Researcher: A phenylalanine lies among the strands that form this site on the target, a Nudix hydrolase domain-containing protein from Bacilli. The design facing it is a 63-residue minibinder.

Target sequence: MFEKFDLLKHFGVYGVAIDNEKLLVIEKNSGPYQNRYDLPGGSQEVGESMVDTLEREVLEETGFTVLASTNNRLYSAWIYENDRRVVGHHIFNLFDVKLNSVAKKLPQIVADGKNDSDRAVWKSIKNLSVENSSPLVLKVIAEINNYPHVDKAEIYRDWKVNYGSKNYPKPLV

Starting binder sequence: MEDRELTQYELAVALQIAFEEIDDDDAQDELVEILMGGDVTFSEAVEMFRENGVDEEFIERLQ

In silico complex, binder last:
């Protein structure tokens, strides 16, 4: 007996920046990853290359300018929201990015809340977990910790959306 | 000319094309599943795009 789920597909390009054991993340304010940390990035606009998309999304969501991008790698995750009978197939292309240090002073872009997040933040990797992070962030953690089967698509069989407080991500345990 | 497997970057380009240019949801789903399954070659990707009516100018992005 198999129940039908509506399939939603998403493809996006995302930046990975690590500095002093902190990962650059954004706080999501909508979608299945709301009230979780996610990577800066998103879907292409018409006519964009992947690097165009990466540079635009990182600037819009974090205020940082991408100086270089390397180490492209393609992953996916299956996110089952059982209460809505929806499965998301999120295909995400990651790049390691080098950022312009001047962008630290662009609070207007980040503080104005004109993107899909409340703010960008450098978050200690030790404080990121399934309770406060998206599948994309968890994949980066798996890469850093050299977990086996990193290239395998992750299946979140009962994804619980964090409804409620945008100002209080759940603490790491 | 030699056929070869797509690199990770080329797979991402192929996925861009599939999401941009294939309007039929069932055809798009099938193509995405094949691409994500791995071991896709250039000739296989080109043939799948042609079968789905993708204009040659978009297919040329794989090269």
């Amino acid at each position: 007996m198999f129940e039908k789920f509506d399939l939603l597909k998403h493809f996006g390009v995302y930046g990975v920046a690590i500095d002093n054991e902190k990962l650059l993340v954004i706080e999501k304010n909508s979608g299945p990853y709301q009230n979780r940390y996610d990577l800066p990035g998103g879907s292409q606009e018409v006519g964009e290359s992947m690097v165009d998309t990466l540079e635009r999304e990182v600037l819009e969501e974090t205020g940082f300018t991408v100086l270089a991008s390397t180490n492209n790698r393609l992953y996916s995750a299956w996110i089952y929201e059982n209460d809505r009978r929806v499965v998301g197939h999120h295909i995400f292309n990651l790049f390691d990015v080098k950022l312009n240090s001047v962008a630290k002073k662009l609070p207007q872009i980040v503080a104005d809340g004109k993107n899909d997040s409340d703010r960008a933040v450098w978050k200690s990797i030790k404080n990121l977990s399934v309770e406060n992070s998206s599948p994309l962030v968890l994949k980066v953690i798996a890469e850093i910790n050299n977990y086996p089967h990193v290239d395998k698509a992750e299946i979140y069989r009962d994804w619980k959306v964090n409804y409620g407080s945008k100002n209080y991500p759940k603490p790491l345990v | 000319m030699e056929d070869r497997e797509l690199t990770q970057y080329e797979l991402a380009v192929a996925l861009q094309i599939a999401f941009e240019e294939i309007d039929d949801d069932d055809a798009q789903d099938e193509l995405v599943e094949i691409l994500m399954g791995g071991d896709v070659t250039f000739s296989e990707a080109v043939e799948m795009f042609r079968e789905n009516g993708v204009d040659e100018e978009f297919i040329e992005r794989l090269q």

How do they meet?

Modeller: All structures and binding effects here are computed, and only experiments could confirm them. The binder's first helix lies against target Phe11, Met50, Leu74 and Ile91, while its second reaches target Lys9, Leu74 and Ile91. Each round alters the best design so far, called the parent.

Researcher: Tell me whether p.Gln8Leu/p.Ala12Ser/p.Val13Leu/p.Phe19Asp affects how the binder binds the target.

Modeller: It seems to: predicted binding weakens sharply, and no reliable complex emerges. In the parent, binder Gln8 hydrogen-bonds to the backbone of target Leu74, and binder Phe19 rests against target Lys9, His10, Phe11 and Ile91. Losing that bond and putting a charge on that greasy patch could both hurt.

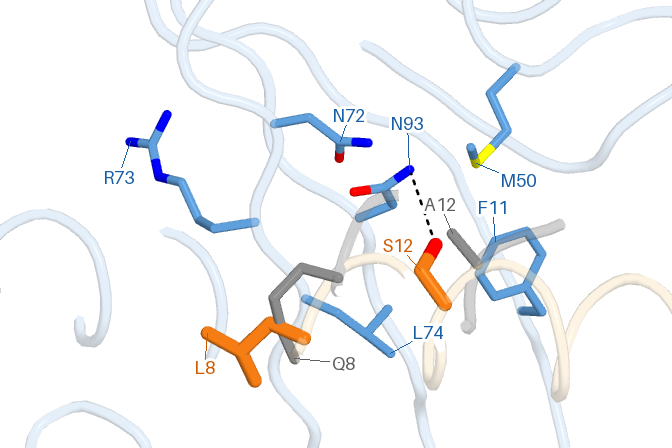
Binder p.Ala12Ser/p.Gln8Leu near target Met50, Asn72 and Leu74, with old side chains gray, new ones orange and target residues blue. Here and below, any dashes link polar atoms that lie close in one sampled model; only those that persist from model to model count as bonds in the text.

Researcher: Tell me whether the p.Leu11Arg/p.Leu15Ile/p.Phe19Leu variant gains or loses affinity.

Modeller: Neither; predicted affinity is about the same, so the parent stays. Binder residues 15 and 19 keep only target Phe11, while binder Arg11 settles against target Leu74 and binder Ala12 reaches target Phe11. Gains may offset losses.

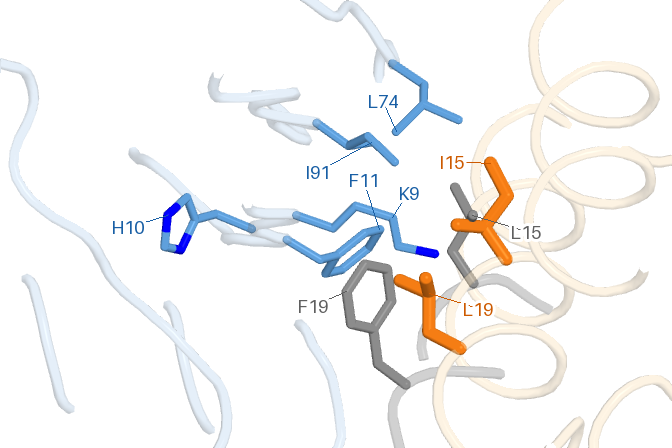
Binder p.Phe19Leu/p.Leu15Ile beside target Phe11, Leu74 and Ile91.

Researcher: Would p.Leu11Trp/p.Phe19Met disrupt binding?

Modeller: Yes, modelled binding is badly disrupted, leaving the binder's placement uncertain. Binder Leu11 only grazes target Leu74 in the parent. Tryptophan may be too bulky there, or flexible methionine may poorly replace the ring at 19.

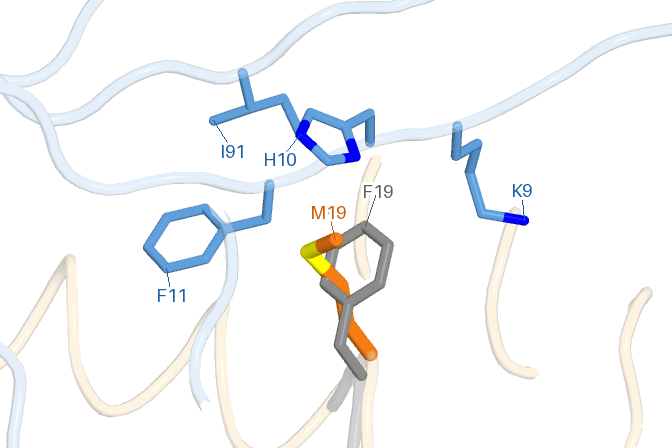
Binder p.Phe19Met overlaid on the parent's pose, near target Lys9, Phe11 and Ile91.

Researcher: Explain what p.Tyr9Arg/p.Phe19Tyr/p.Glu20Tyr does to binding.

Modeller: It greatly impairs predicted binding, with no dependable pose. The parent's Tyr9 lies against target Met50, Asn72 and Phe95, and its Glu20 hydrogen-bonds to target Gln44. Arginine at 9 and a hydroxyl at 19 may suit their largely nonpolar surroundings poorly.

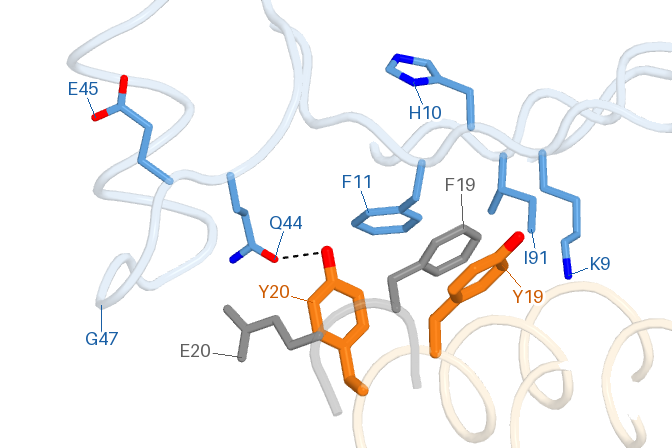
Binder p.Phe19Tyr/p.Glu20Tyr beside target Phe11, Gln44 and Ile91.

Researcher: What happens to binding in the p.Gln8Asn/p.Tyr9Trp/p.Leu15Met variant?

Modeller: It is predicted to go up, and this becomes the parent. Binder Asn8 hydrogen-bonds with target Asn72 instead of Leu74. Binder Trp9 covers target Val51 as well as Met50 and Phe95, while binder Met15 keeps leucine's partners and Met36 gains target Tyr75. The broader ring plausibly buries more hydrophobic surface, though the substitutions share the credit.

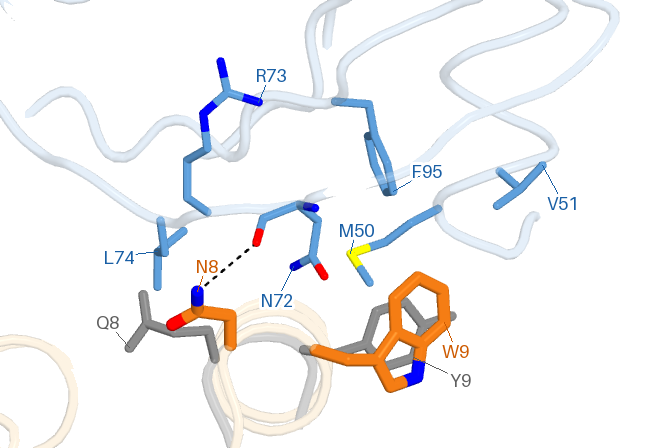
Binder p.Tyr9Trp/p.Gln8Asn near target Met50, Val51, Asn72 and Phe95.

Researcher: Tell me whether p.Met15Thr/p.Met36Thr affects binding.

Modeller: It seems to: computed binding weakens severely, without a trustworthy pose. Both binder methionines, from different helices, touch target Leu74 and Ile91 in the parent. Short, polar threonine probably cannot fill that space, and it favors helices less.

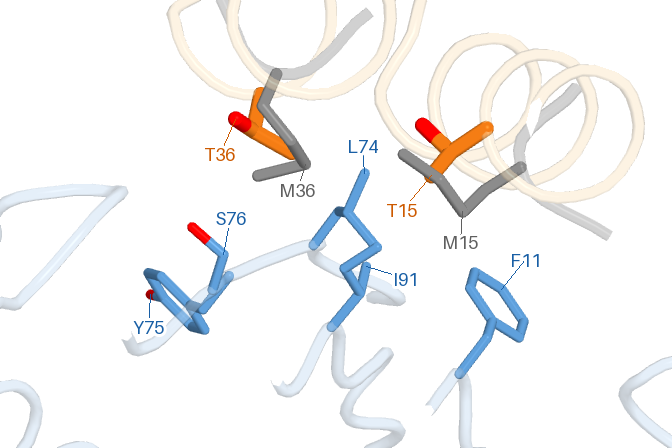
Binder p.Met36Thr/p.Met15Thr near target Phe11, Leu74, Tyr75 and Ile91.

Researcher: Does p.Ala12Gly/p.Met15Leu/p.Asp23Glu/p.Val32Ile gain or lose affinity?

Modeller: It loses a great deal of predicted affinity, and the binder sits differently. Binder residue 12 leaves target Met50 for a backbone hydrogen bond to Asn72, and binder residues 15 and 32 both leave target Ile91. The binder's loop residue 23 has no stable contact either way. These contacts don't reveal which substitution causes the shift.

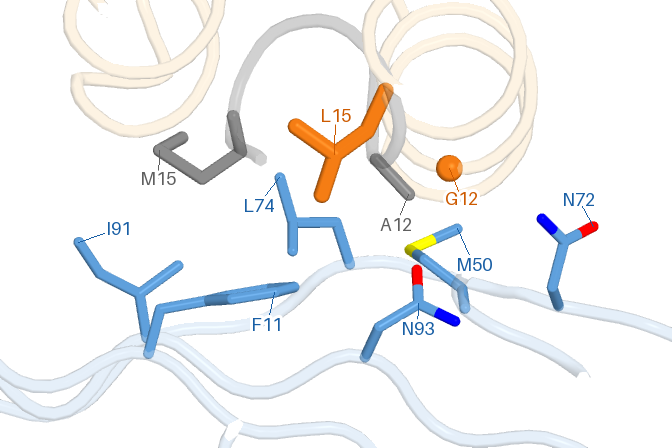
Binder p.Ala12Gly/p.Met15Leu near target Phe11, Met50 and Asn72.

Researcher: Would p.Asn8Tyr/p.Ala12Lys/p.Met15Phe/p.Glu20Arg disrupt binding?

Modeller: Yes, severely in the prediction, and no convincing complex forms. The parent's small Ala12 sits against target Met50, and its Asn8 bonds to target Asn72. Larger side chains may hold the first helix away.

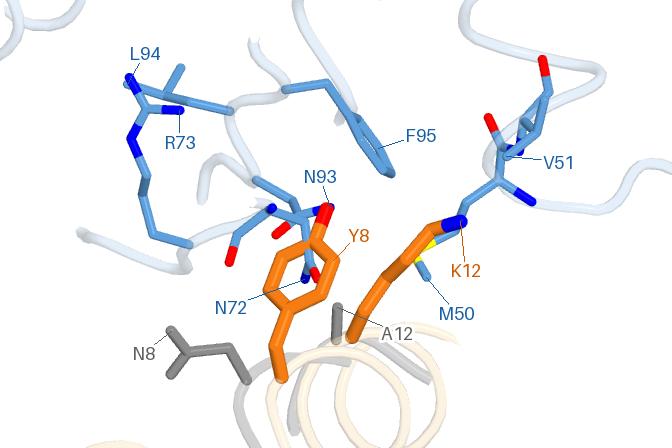
Binder p.Ala12Lys/p.Asn8Tyr overlaid on the parent's pose, near target Met50, Asn72 and Asn93.

Researcher: Explain what p.Leu11Arg/p.Val32Ile does to binding.

Modeller: It enhances predicted binding, and both substitutions carry forward. Binder Ile32 keeps valine's contact with target Ile91, while binder Arg11 touches target Leu74 more lightly than leucine. Binder Asp25 gains a salt bridge to target Lys9, which may outweigh a hydrogen bond lost at binder Asn8 and packing lost at Gln28.

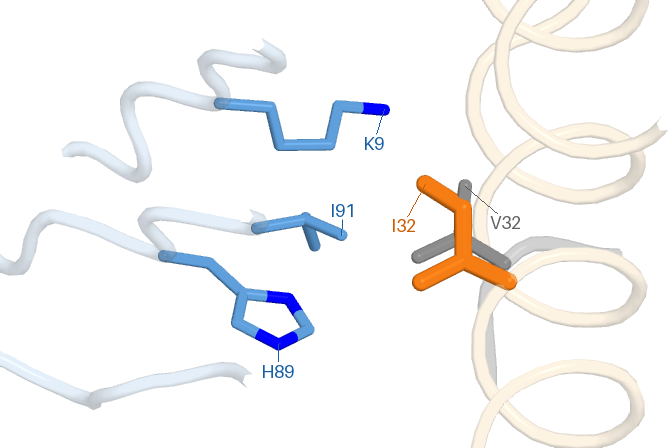
Binder p.Val32Ile beside target Lys9, His89 and Ile91.

Researcher: What happens to binding with p.Arg11Ser/p.Gln16Trp/p.Asp25Arg/p.Ile32Arg?

Modeller: It is expected to fall steeply, and the pose is unresolved. Binder Arg25 would face target Lys9 with a like charge, and binder Arg32 would bring charge to target Ile91. Tryptophan might also crowd the spot where binder Gln16 meets target Phe11, Gln44 and Glu48.

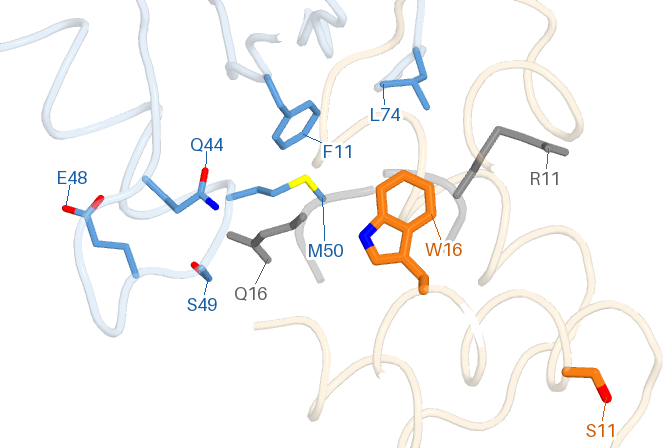
Binder p.Gln16Trp/p.Arg11Ser overlaid on the parent's pose, near target Phe11, Gln44 and Leu74.

Researcher: Tell me whether p.Glu5Lys/p.Asp29Ser/p.Leu35Ile/p.Val40Leu affects binding.

Modeller: It seems to: modelled binding improves, making this the parent. Binder residue 29 trades its salt bridge with target Lys9 for a hydrogen bond, and binder Asp25 adds a backbone bond to that lysine. Binder Asn8 regains its bond to the backbone of target Asn72 and touches Arg73. Binder Ile35 just brushes target Leu74, and the binder's loop residues 5 and 40 make no lasting contact. The rearranged polar bonds may explain the gain.

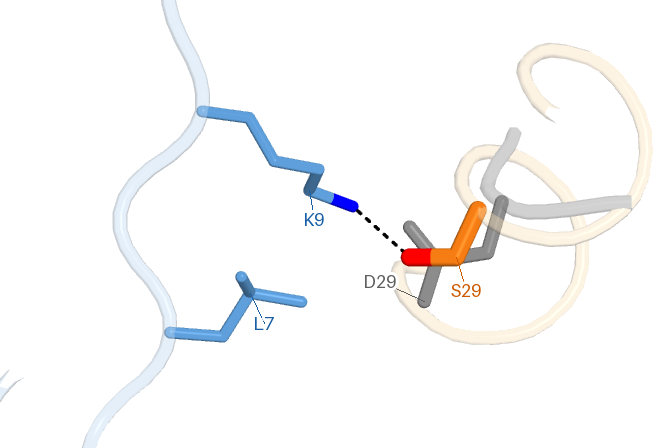
Binder p.Asp29Ser beside target Leu7 and Lys9.

Researcher: Does p.Ala12Gly/p.Ala18Val/p.Glu60Ala gain or lose affinity?

Modeller: Neither; computed affinity hardly changes, and the parent stays. Binder Gly12 only skims target Met50, but binder Gln16 shifts from target Gln44 onto Met50, perhaps compensating. Binder positions 18 and 60 have no stable target contact.

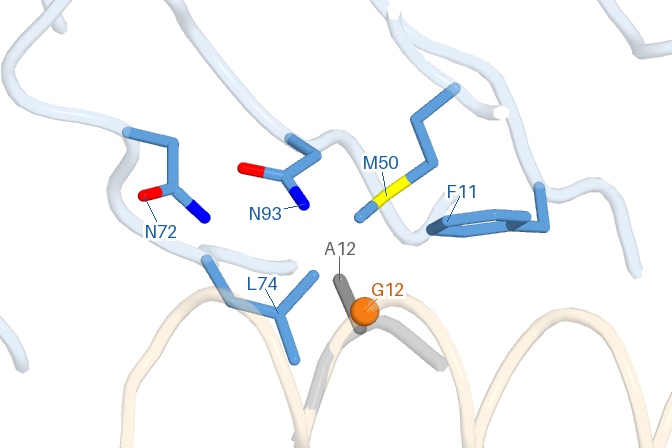
Binder p.Ala12Gly near target Phe11, Met50 and Asn93.

Researcher: Would p.Asp25Tyr/p.Met36Gln disrupt binding?

Modeller: Yes, predicted binding suffers heavily, with no credible placement. Tyrosine cannot keep binder Asp25's salt bridge to target Lys9, and glutamine puts a polar group where binder Met36 meets target Leu74 and Tyr75. Either could loosen the second helix's hold.

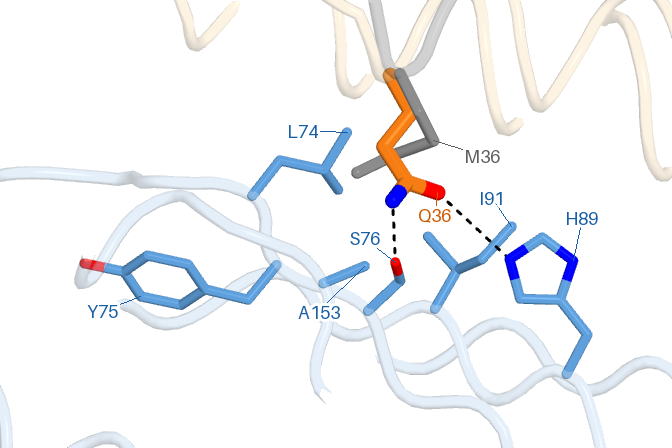
Binder p.Met36Gln near target Leu74, Tyr75 and Ile91.

Researcher: Explain what p.Asn8Leu/p.Phe19Tyr/p.Asp25Arg/p.Met36Ala does to binding.

Modeller: It strongly impairs modelled binding, and the pose is unreliable. The binder gives up the amide that bonds to target Asn72, reverses a charge facing target Lys9 and shortens the side chain covering target Leu74. Any of these, or the new hydroxyl near target Phe11, could contribute.

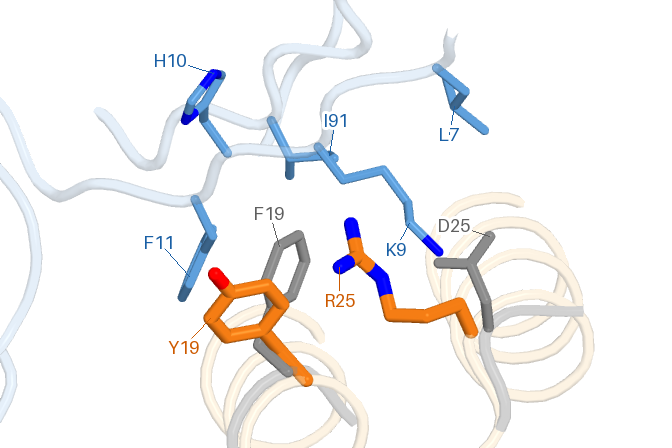
Binder p.Phe19Tyr/p.Asp25Arg overlaid on the parent's pose, near target Lys9, Phe11 and Ile91.

Researcher: What happens to binding with p.Asn8Gln/p.Ala12Ser/p.Gln16His/p.Ser29Trp?

Modeller: It is predicted to drop sharply. Binder Ser12 hydrogen-bonds to target Asn72 and Asn93, binder His16 bonds to target Gln44, and binder Trp29 reaches target Leu7 and Trp78. However, binder residue 8 loses its hydrogen bonds to target Asn72, and binder residues 25 and 29 lose theirs to target Lys9. The new contacts apparently cannot repay those losses.

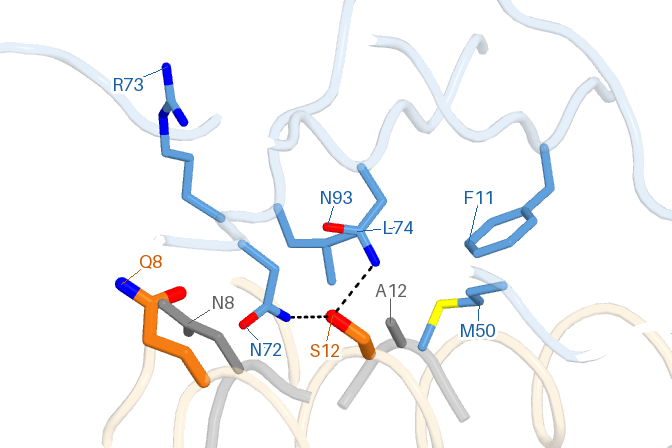
Binder p.Ala12Ser/p.Asn8Gln near target Met50, Asn72 and Asn93.

Researcher: Tell me whether p.Arg11Tyr/p.Phe19Ile affects binding.

Modeller: It seems to: predicted binding weakens greatly, without a settled pose. Isoleucine branches near the backbone and may fit against target Phe11 and Ile91 worse than phenylalanine or leucine. Alternatively, tyrosine may crowd the place where binder Arg11 meets target Leu74.

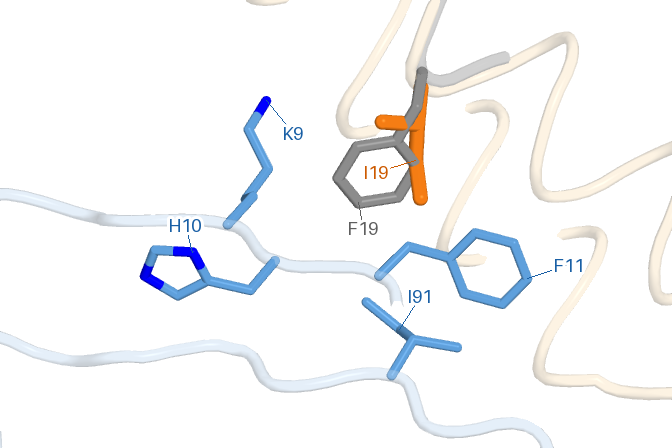
Binder p.Phe19Ile overlaid on the parent's pose, near target His10, Phe11 and Ile91.

Researcher: Does p.Ala12Ile/p.Phe19His/p.Glu33Ser/p.Met36Leu gain or lose affinity?

Modeller: It loses much of its computed affinity, and its placement is doubtful. Binder Ile12 may crowd target Met50, binder His19 brings polarity to target Phe11, and binder Leu36 may fit target Leu74 and Tyr75 less well. The parent's Glu33 only grazes target Trp78 and His89.

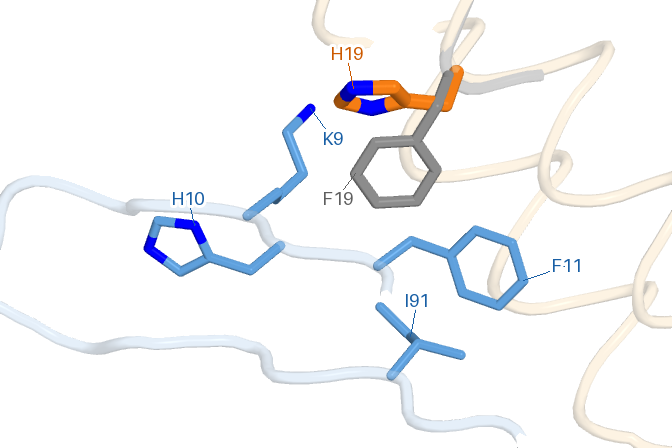
Binder p.Phe19His overlaid on the parent's pose, near target Lys9, Phe11 and Ile91.

Researcher: Which design is best overall?

Modeller: The one combining p.Gln8Asn/p.Tyr9Trp/p.Leu15Met, p.Leu11Arg/p.Val32Ile and p.Glu5Lys/p.Asp29Ser/p.Leu35Ile/p.Val40Leu. It is predicted to bind far better than the start, with a confidently modelled interface.

Final binder sequence: MEDRKLTNWERAVAMQIAFEEIDDDDAQSELIEIIMGGDLTFSEAVEMFRENGVDEEFIERLQ

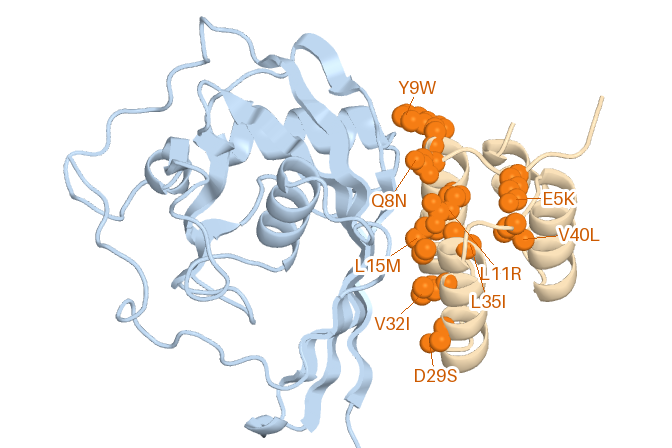
The final complex, with the target pale blue, the binder pale orange and side chains that differ from the start as orange spheres.

Researcher: What does this target want from a binder?

Modeller: The predictions favor a hydrophobic center with polar anchors on either side. Binder position 9 suits a broad aromatic over target Met50, Val51 and Phe95. Binder Met15, Phe19, Ile32 and Met36 supply nonpolar cover for target Phe11, Leu74, Tyr75 and Ile91, and binder position 12 is best kept small. For anchors, they favor binder Asn8 bonding to target Asn72, and an acidic binder Asp25 with polar Gln28 and Ser29 around target Lys9.

They disfavor designs with aromatics at binder position 11, bulk at 12, polar residues at 15, 19, 32 or 36, or no acid at 25. Among replacements for binder Phe19, only leucine appears in a variant that holds level. Every round combines substitutions, so each preference for a single position remains an inference.